The starting design is a 78-residue helical minibinder that lies against its target, a phage tail assembly protein from an unclassified Streptomyces, mainly through its second and third helices.

Target sequence: MASYSLDDIRTAAEARYGSTDIDLGAETVRLLNPLRLPKERRDQLAKLQDRMSAEDADQELLLSEAIRLVAERPTSADALLEAVSGDLALLAEIFDAYGRSTQLGEASASAA

Starting design: SKLSAEEIEKRLKEMMKKMPPEHAIPGLGLIALVKEYLKEEKSGGKTEEKKKRRREMLEQINRLAEHMQKYYDKVMSQ

Modelled complex:
């Protein structure tokens, strides 16, 4: 029979569902794994996904909203968005890094 | 194999609809980049600077689409 403390379970979840950290120099912006988000934010992400398919969707606004929903702190999201300054190529790389980092257990394995 | 930007957009939309909403977030940046590429392709700018920019965008799109496909496969296999 296996017995787990809540702390053991939390540690395993953090190891599996870690954050994505983006270093801006002056500060580090932390984007939370989607499964670590409160249900309210997950529900808002689902609504945002529906809005993406609209032909006239404001792409930069939607990306900004997504970053604000997954960022650990609102001021960190604003710092990241200001640093990016509407550069879609850079935004695309950020979302790609987020996807690669949220893949279970694959963070930091690229150099070997 | 290389896909056109229109084909990539269609596949991305399909992938993102099938994934749980919380896992579709990584695709948002790529879909935005693809939509911008298609808009610029329609404008048809003929300068070498604009042609180079479109080539660079398409190269980025193809690389990120490969990453998104691997991410999708992993999410859906769980």
């Amino acid at each position: 029979m296996a017995s787990y403390s809540l702390d053991d379970i939390r540690t395993a979840a953090e190891a599996r569902y870690g954050s994505t950290d983006i270093d801006l120099g002056a500060e580090t912006v932390r984007l939370l794994n989607p499964l670590r988000l409160p249900k309210e934010r997950r529900d808002q992400l689902a609504k945002l996904q529906d809005r993406m398919s609209a032909e006239d969707a404001d792409q930069e606004l939607l990306l900004s909203e997504a970053i604000r929903l997954v960022a650990e702190r609102p001021t960190s999201a604003d710092a990241l968005l200001e640093a990016v300054s509407g550069d879609l190529a850079l935004l695309a790389e950020i979302f790609d890094a987020y996807g690669r980092s949220t893949q279970l257990g694959e963070a930091s394995a690229s150099a070997a | 194999s290389k896909l056109s930007a229109e084909e990539i957009e269609k596949r991305l939309k399909e992938m993102m609809k099938k994934m749980p909403p919380e896992h579709a977030i990584p695709g948002l940046g790529l879909i935005a980049l693809v939509k911008e590429y298609l808009k610029e392709e329609k404008s048809g700018g003929k300068t070498e600077e604009k042609k180079k920019r479109r080539r660079e965008m398409l190269e980025q799109i193809n690389r990120l689409a490969e990453h998104m496909q691997k991410y999708y496969d992993k999410v859906m296999s769980q």

On binder helix 2, I25, P26, L28, A32 and L33 cover a largely nonpolar target surface that includes L45, M52, L63, L88, A92, F95 and Y98. Helix 3 makes more polar contacts: its R63 forms a salt bridge with target E93, and its H67 hydrogen-bonds to target D96. All structures here are predictions, and the outcomes are computed from them rather than measured. Each mutant is made from, and compared with, the working design, meaning the best so far.

Problem: What do M16Q in helix 1 and L33Q in helix 2 do together?

Solution: They cause a large predicted loss. Q16 keeps methionine's contacts, but Q33 leaves target L88 and A92 to hydrogen-bond with target D96, and the binder shifts. Losing leucine's nonpolar contact is a plausible cause, though it is not tested alone.

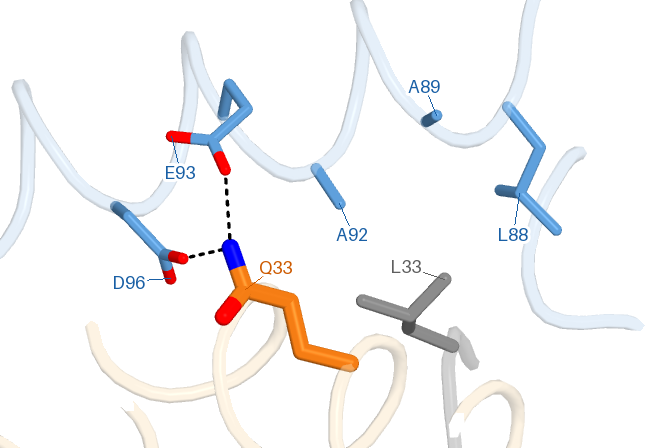
L33Q, with the old side chain in gray, the new one in orange, and target residues including L88, A92 and D96 in blue. These views use one predicted model apiece and draw its polar contacts as dashes; the text goes by what most predictions agree on, which may be fewer bonds.

Problem: How does helix 2 respond to I25T with A32M?

Solution: Predicted binding is about the same, and neither is kept. The smaller T25 gives up target L45 and Y98 while gaining V70, and the longer M32 adds target E60 and L88. The two effects may cancel.

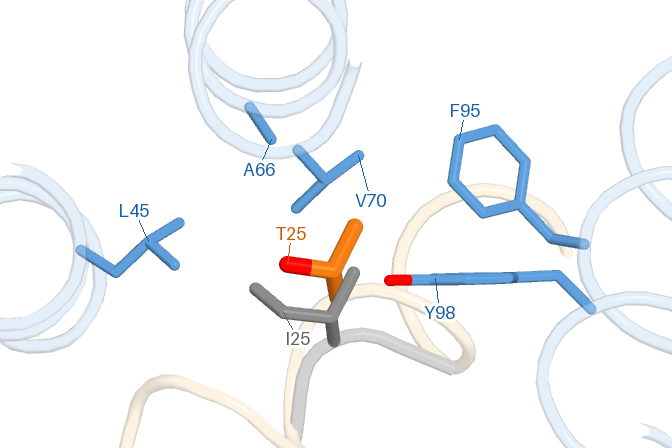
I25T among target L45, V70, F95 and Y98.

Problem: What happens with L64Y in helix 3?

Solution: The mutant comes out far behind in the prediction. Leucine touches target A92 and D96, whereas tyrosine keeps only D96, and binder L28, Q60 and Y71 also lose contacts. In this setting the larger ring seems to unsettle the surrounding fit.

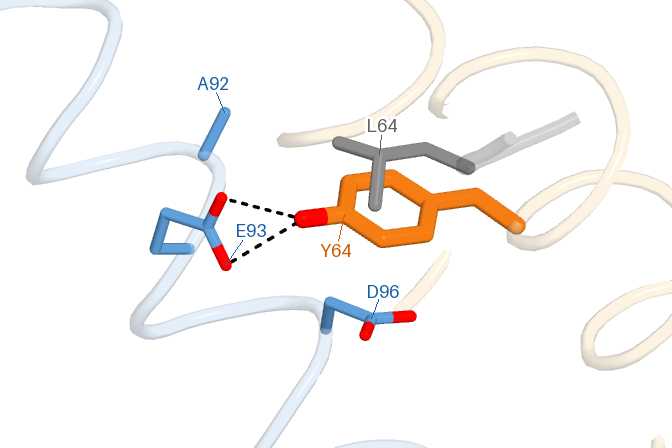
L64Y beside target A92, E93 and D96.

Problem: What about K74R, near the end of helix 3?

Solution: The prediction is essentially unchanged, so the starting design stays. Arginine preserves the positive charge and rests against target Q103 just as lysine does.

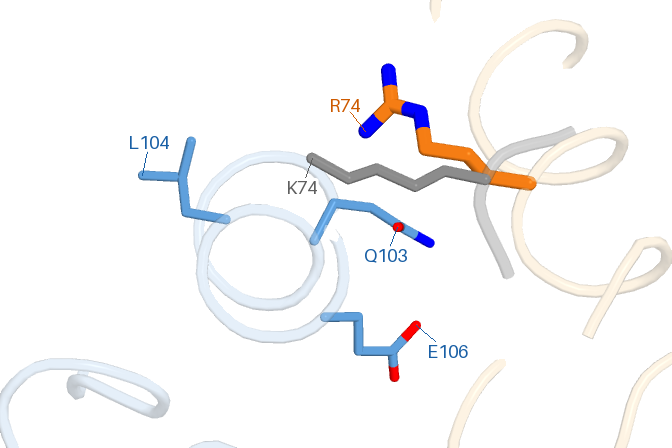
K74R near target Q103, L104 and E106.

Problem: How do two aromatic substitutions in helix 2, P21Y and L30W, fare?

Solution: The pair underperforms in silico. Y21 adds hydrogen bonds to target R42 and Q49. W30 reaches target D96, G99, R100 and Q103, where leucine only grazes A92. However, the binder moves, and its I25, P26 and E36 each lose a contact, so the added bulk may come at the expense of the existing fit.

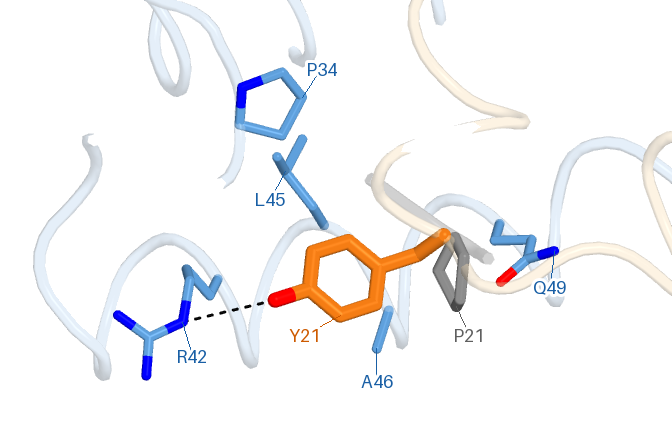
P21Y with target R42, L45, A46 and Q49.

Problem: What is the effect of A24Q in helix 2?

Solution: Predicted binding is stronger, and Q24 joins the working design. Like alanine, glutamine lies against target Q49, a reasonable partner for its amide. Elsewhere, binder H23 and Y71 pick up target L104, and binder K74 hydrogen-bonds to the backbone of target T102, while a few other contacts lapse. The benefit may come from this wider adjustment.

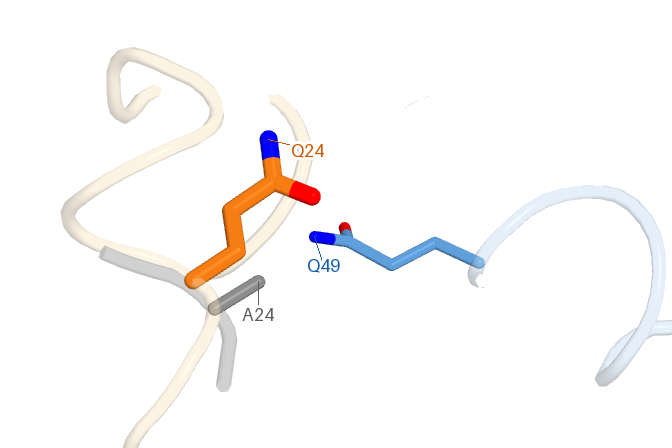
A24Q next to target Q49.

Problem: What follows from L28Q and K35D, both in helix 2?

Solution: The modelled interaction gets much weaker. Q28 hydrogen-bonds to target Q49 but loses target F95, while D35 reverses a charge and hydrogen-bonds to target Q59. The new bonds probably cannot repay the cost of placing a polar group on a nonpolar patch, though either substitution could be responsible.

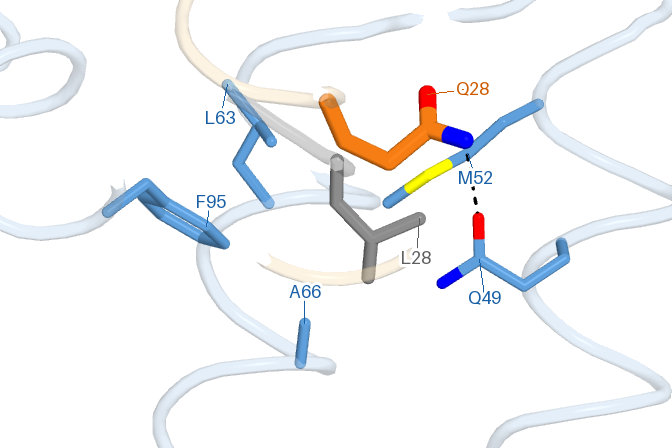
L28Q among target Q49, M52 and F95.

Problem: How do the neighboring helix 2 substitutions I25W and P26N turn out?

Solution: The predicted loss is large. W25 abandons target L45, V70 and F95 for P34, G99 and T102, N26 loses target Y98, and the binder is displaced. Tryptophan may be too big for the site that isoleucine fills.

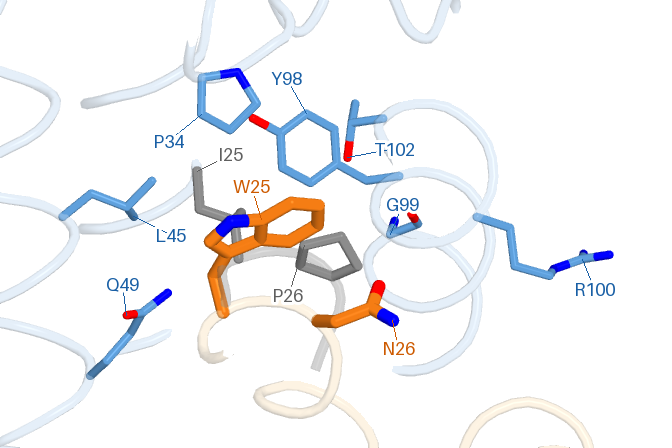
I25W and P26N with target P34, L45, Y98, G99 and T102.

Problem: What if A32D in helix 2 accompanies R63H in helix 3?

Solution: Predicted binding is far weaker. D32 keeps alanine's neighbors, target Q59 and L63, but brings a charge beside that leucine. Binder H63 loses the salt bridge to target E93 and finds no steady replacement. Both changes could contribute.

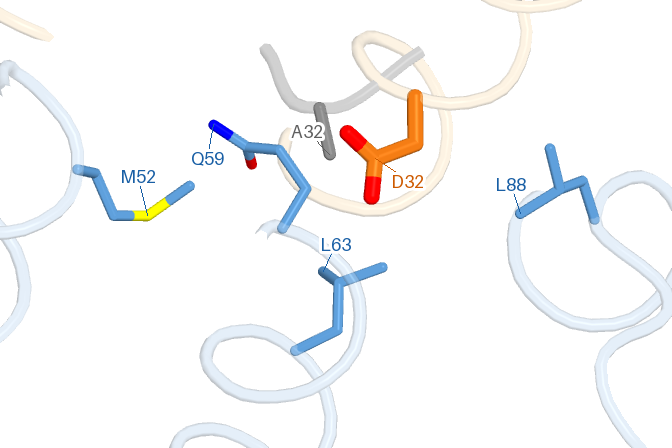
A32D near target M52, Q59, L63 and L88.

Problem: What do L64Y and K74R do together in helix 3, with Q24 now present?

Solution: This mutant comes out ahead in the prediction, and both substitutions are carried forward. Y64 retains target A92 and D96 and adds the aromatic F95. R74 keeps lysine's contacts with target T102 and L104 and adds a salt bridge to E106. Neither helps alone in the starting design, so the benefit seems to depend on their pairing, on Q24, or on both.

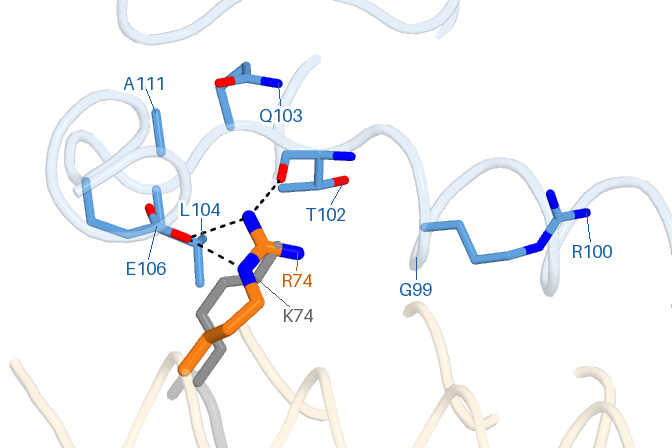
K74R with target T102, L104 and E106.

Problem: How does the design take I31H in helix 2 plus H67W in helix 3?

Solution: It underperforms badly in silico. H31 keeps target M52 but loses Q49, and W67 gives up histidine's hydrogen bond to target D96. Binder I25 and P26 also part from target Y98, suggesting a disturbance beyond the substituted sites.

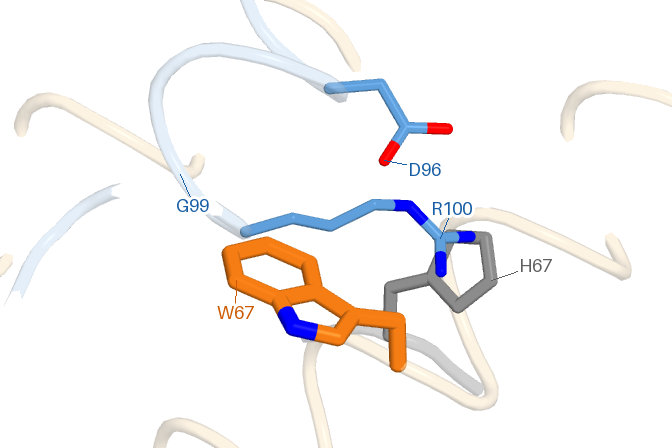
H67W beside target D96, G99 and R100.

Problem: What does G29H do in the middle of helix 2?

Solution: It brings a large predicted loss. Glycine sits just within reach of target L63, A92 and F95, and with histidine the binder cannot be placed reliably. There is probably no room for a ring where the two proteins come so close.

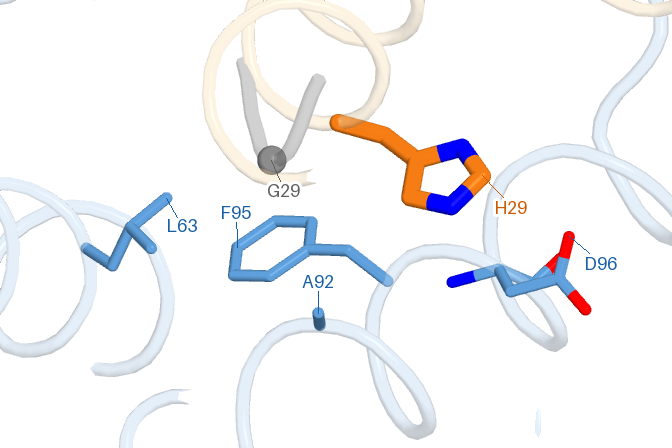
G29H with target L63, A92 and F95.

Problem: Where do H23F and K35M in helix 2 lead?

Solution: The modelled interaction becomes far weaker. F23 keeps target L35 and adds L104, which binder R74 loses. M35 sheds lysine's charge and its contact with target S53. These modest changes do not readily explain so large a drop.

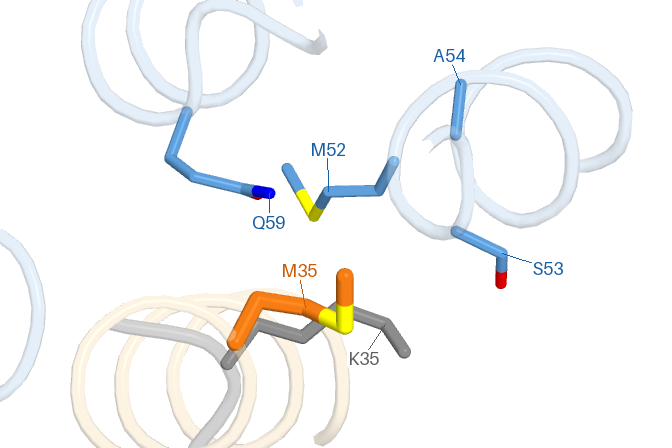
K35M near target M52, S53 and Q59.

Problem: What comes of E22D in helix 2 with Y71T in helix 3?

Solution: The mutant falls far behind in the prediction, with no trustworthy model of the complex. In the working design, E22 meets target P34 and R42, and Y71 covers target G99, T102 and L104. Shorter side chains may fail to span those distances.

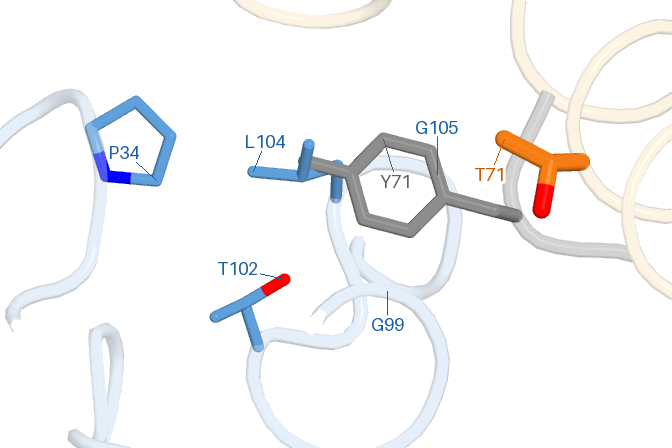
Y71T with target G99, T102 and L104.

Problem: How does P26R in helix 2 perform on its own?

Solution: Predicted binding is much weaker. Arginine hydrogen-bonds to target T102 but leaves target Y98, and binder E22 and H23 lose target P34 and L35, respectively. Proline's compact, rigid ring may help seat this whole stretch.

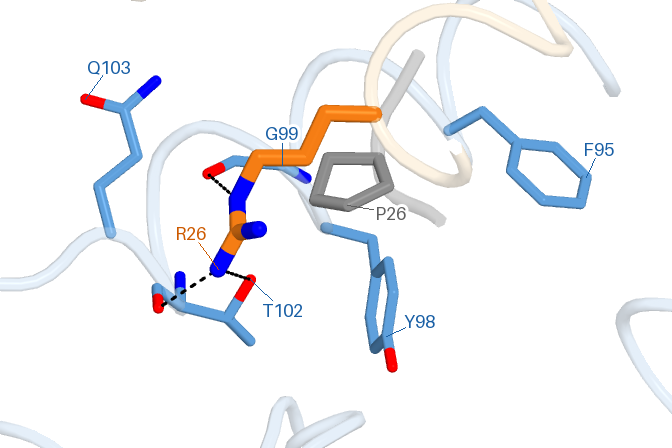
P26R among target Y98, G99, T102 and Q103.

Problem: What does I31V change in helix 2?

Solution: The mutant comes out about level in the prediction and is not adopted. Valine, one carbon smaller, keeps target M52 and loses Q49, suggesting that the latter contact is dispensable at this position.

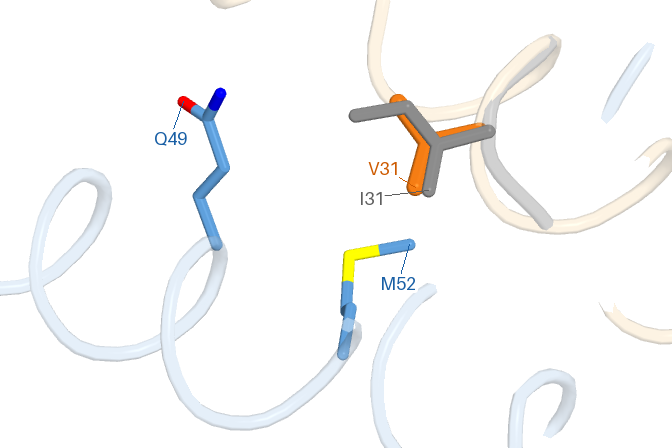
I31V beside target Q49 and M52.

Problem: What results from P26Y in helix 2 with Y71V in helix 3?

Solution: The result is a predicted loss. Y26 keeps proline's partners and adds others, including a hydrogen bond to target Q103. V71 trades target T102 for Q103, and binder Y64 loses target F95. A bigger ring at position 26 may disturb the fit, or the smaller V71 may be the cause.

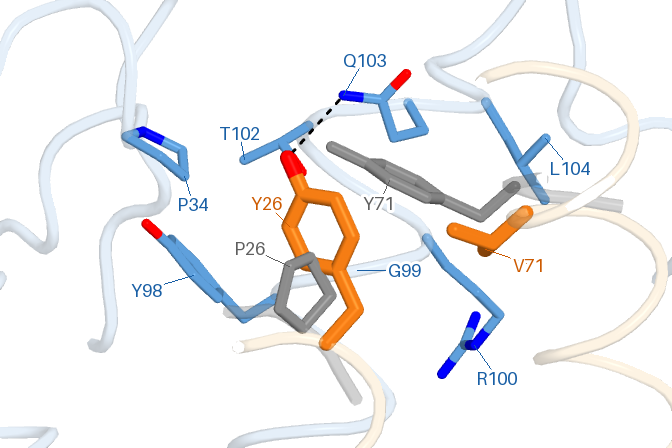
P26Y and Y71V with target Y98, G99, T102, Q103 and L104.

Problem: How do E22I and L28G in helix 2 compare with the working design?

Solution: They underperform by a wide margin in silico, and the binder's placement becomes uncertain. Glycine removes the side chain that meets target Q49 and M52 and may loosen the helix, while I22 removes a negative charge beside target R42. Their effects cannot be separated.

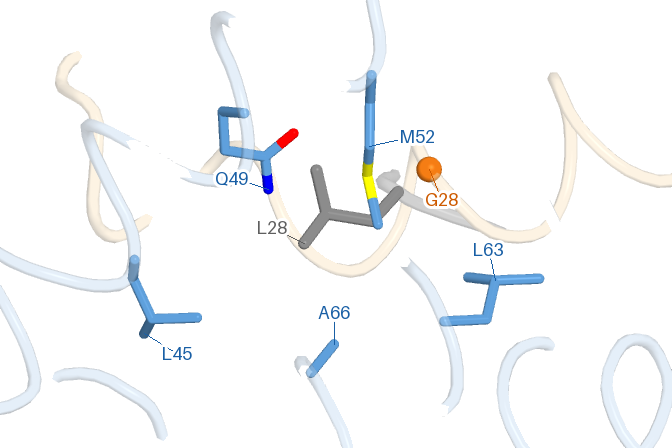
L28G near target Q49, M52 and L63.

The best design overall carries A24Q, L64Y and K74R. Its predicted binding is far stronger than that of the starting design, and its interface is modelled with confidence.

Final design: SKLSAEEIEKRLKEMMKKMPPEHQIPGLGLIALVKEYLKEEKSGGKTEEKKKRRREMLEQINRYAEHMQKYYDRVMSQ

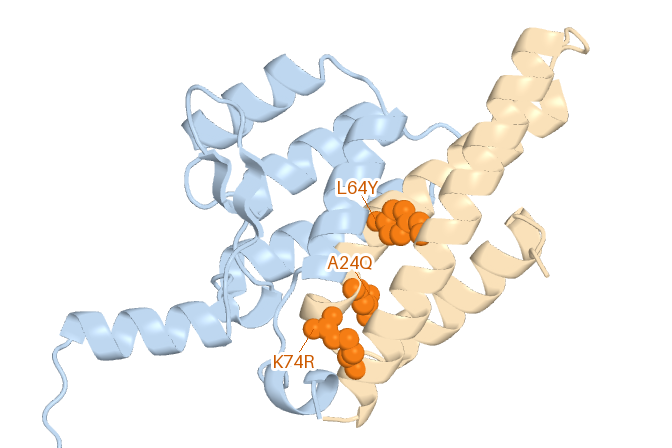
The final complex, with the target in pale blue, the binder in pale orange and the substituted side chains Q24, Y64 and R74 as orange spheres.

Against this target, the predictions favor small to medium nonpolar side chains along helix 2: I25 and P26 against target Y98, L28 and either isoleucine or valine at 31 against target M52, A32 by target L63, and L33 by target A92. Glycine suits the close approach at 29, and glutamine suits 24, where it hydrogen-bonds to target Q49 in the final model.

On helix 3, they favor partners for the target's acidic residues: Q60 and R63 for E93, H67 for D96, and R74 for E106. Binder Y71 supplies a broad ring over target G99, T102 and L104, while Y64 is favored only in the company of Q24 and R74.

The clearest things to avoid are histidine at binder position 29 and arginine at 26. Paired substitutions also caution against polar groups at 28, 32 and 33, tryptophan at 25, 30 and 67, a smaller residue at 71, and replacing E22 or K35. Extra hydrogen bonds seldom bring a predicted gain when the existing nonpolar fit is sacrificed to make them.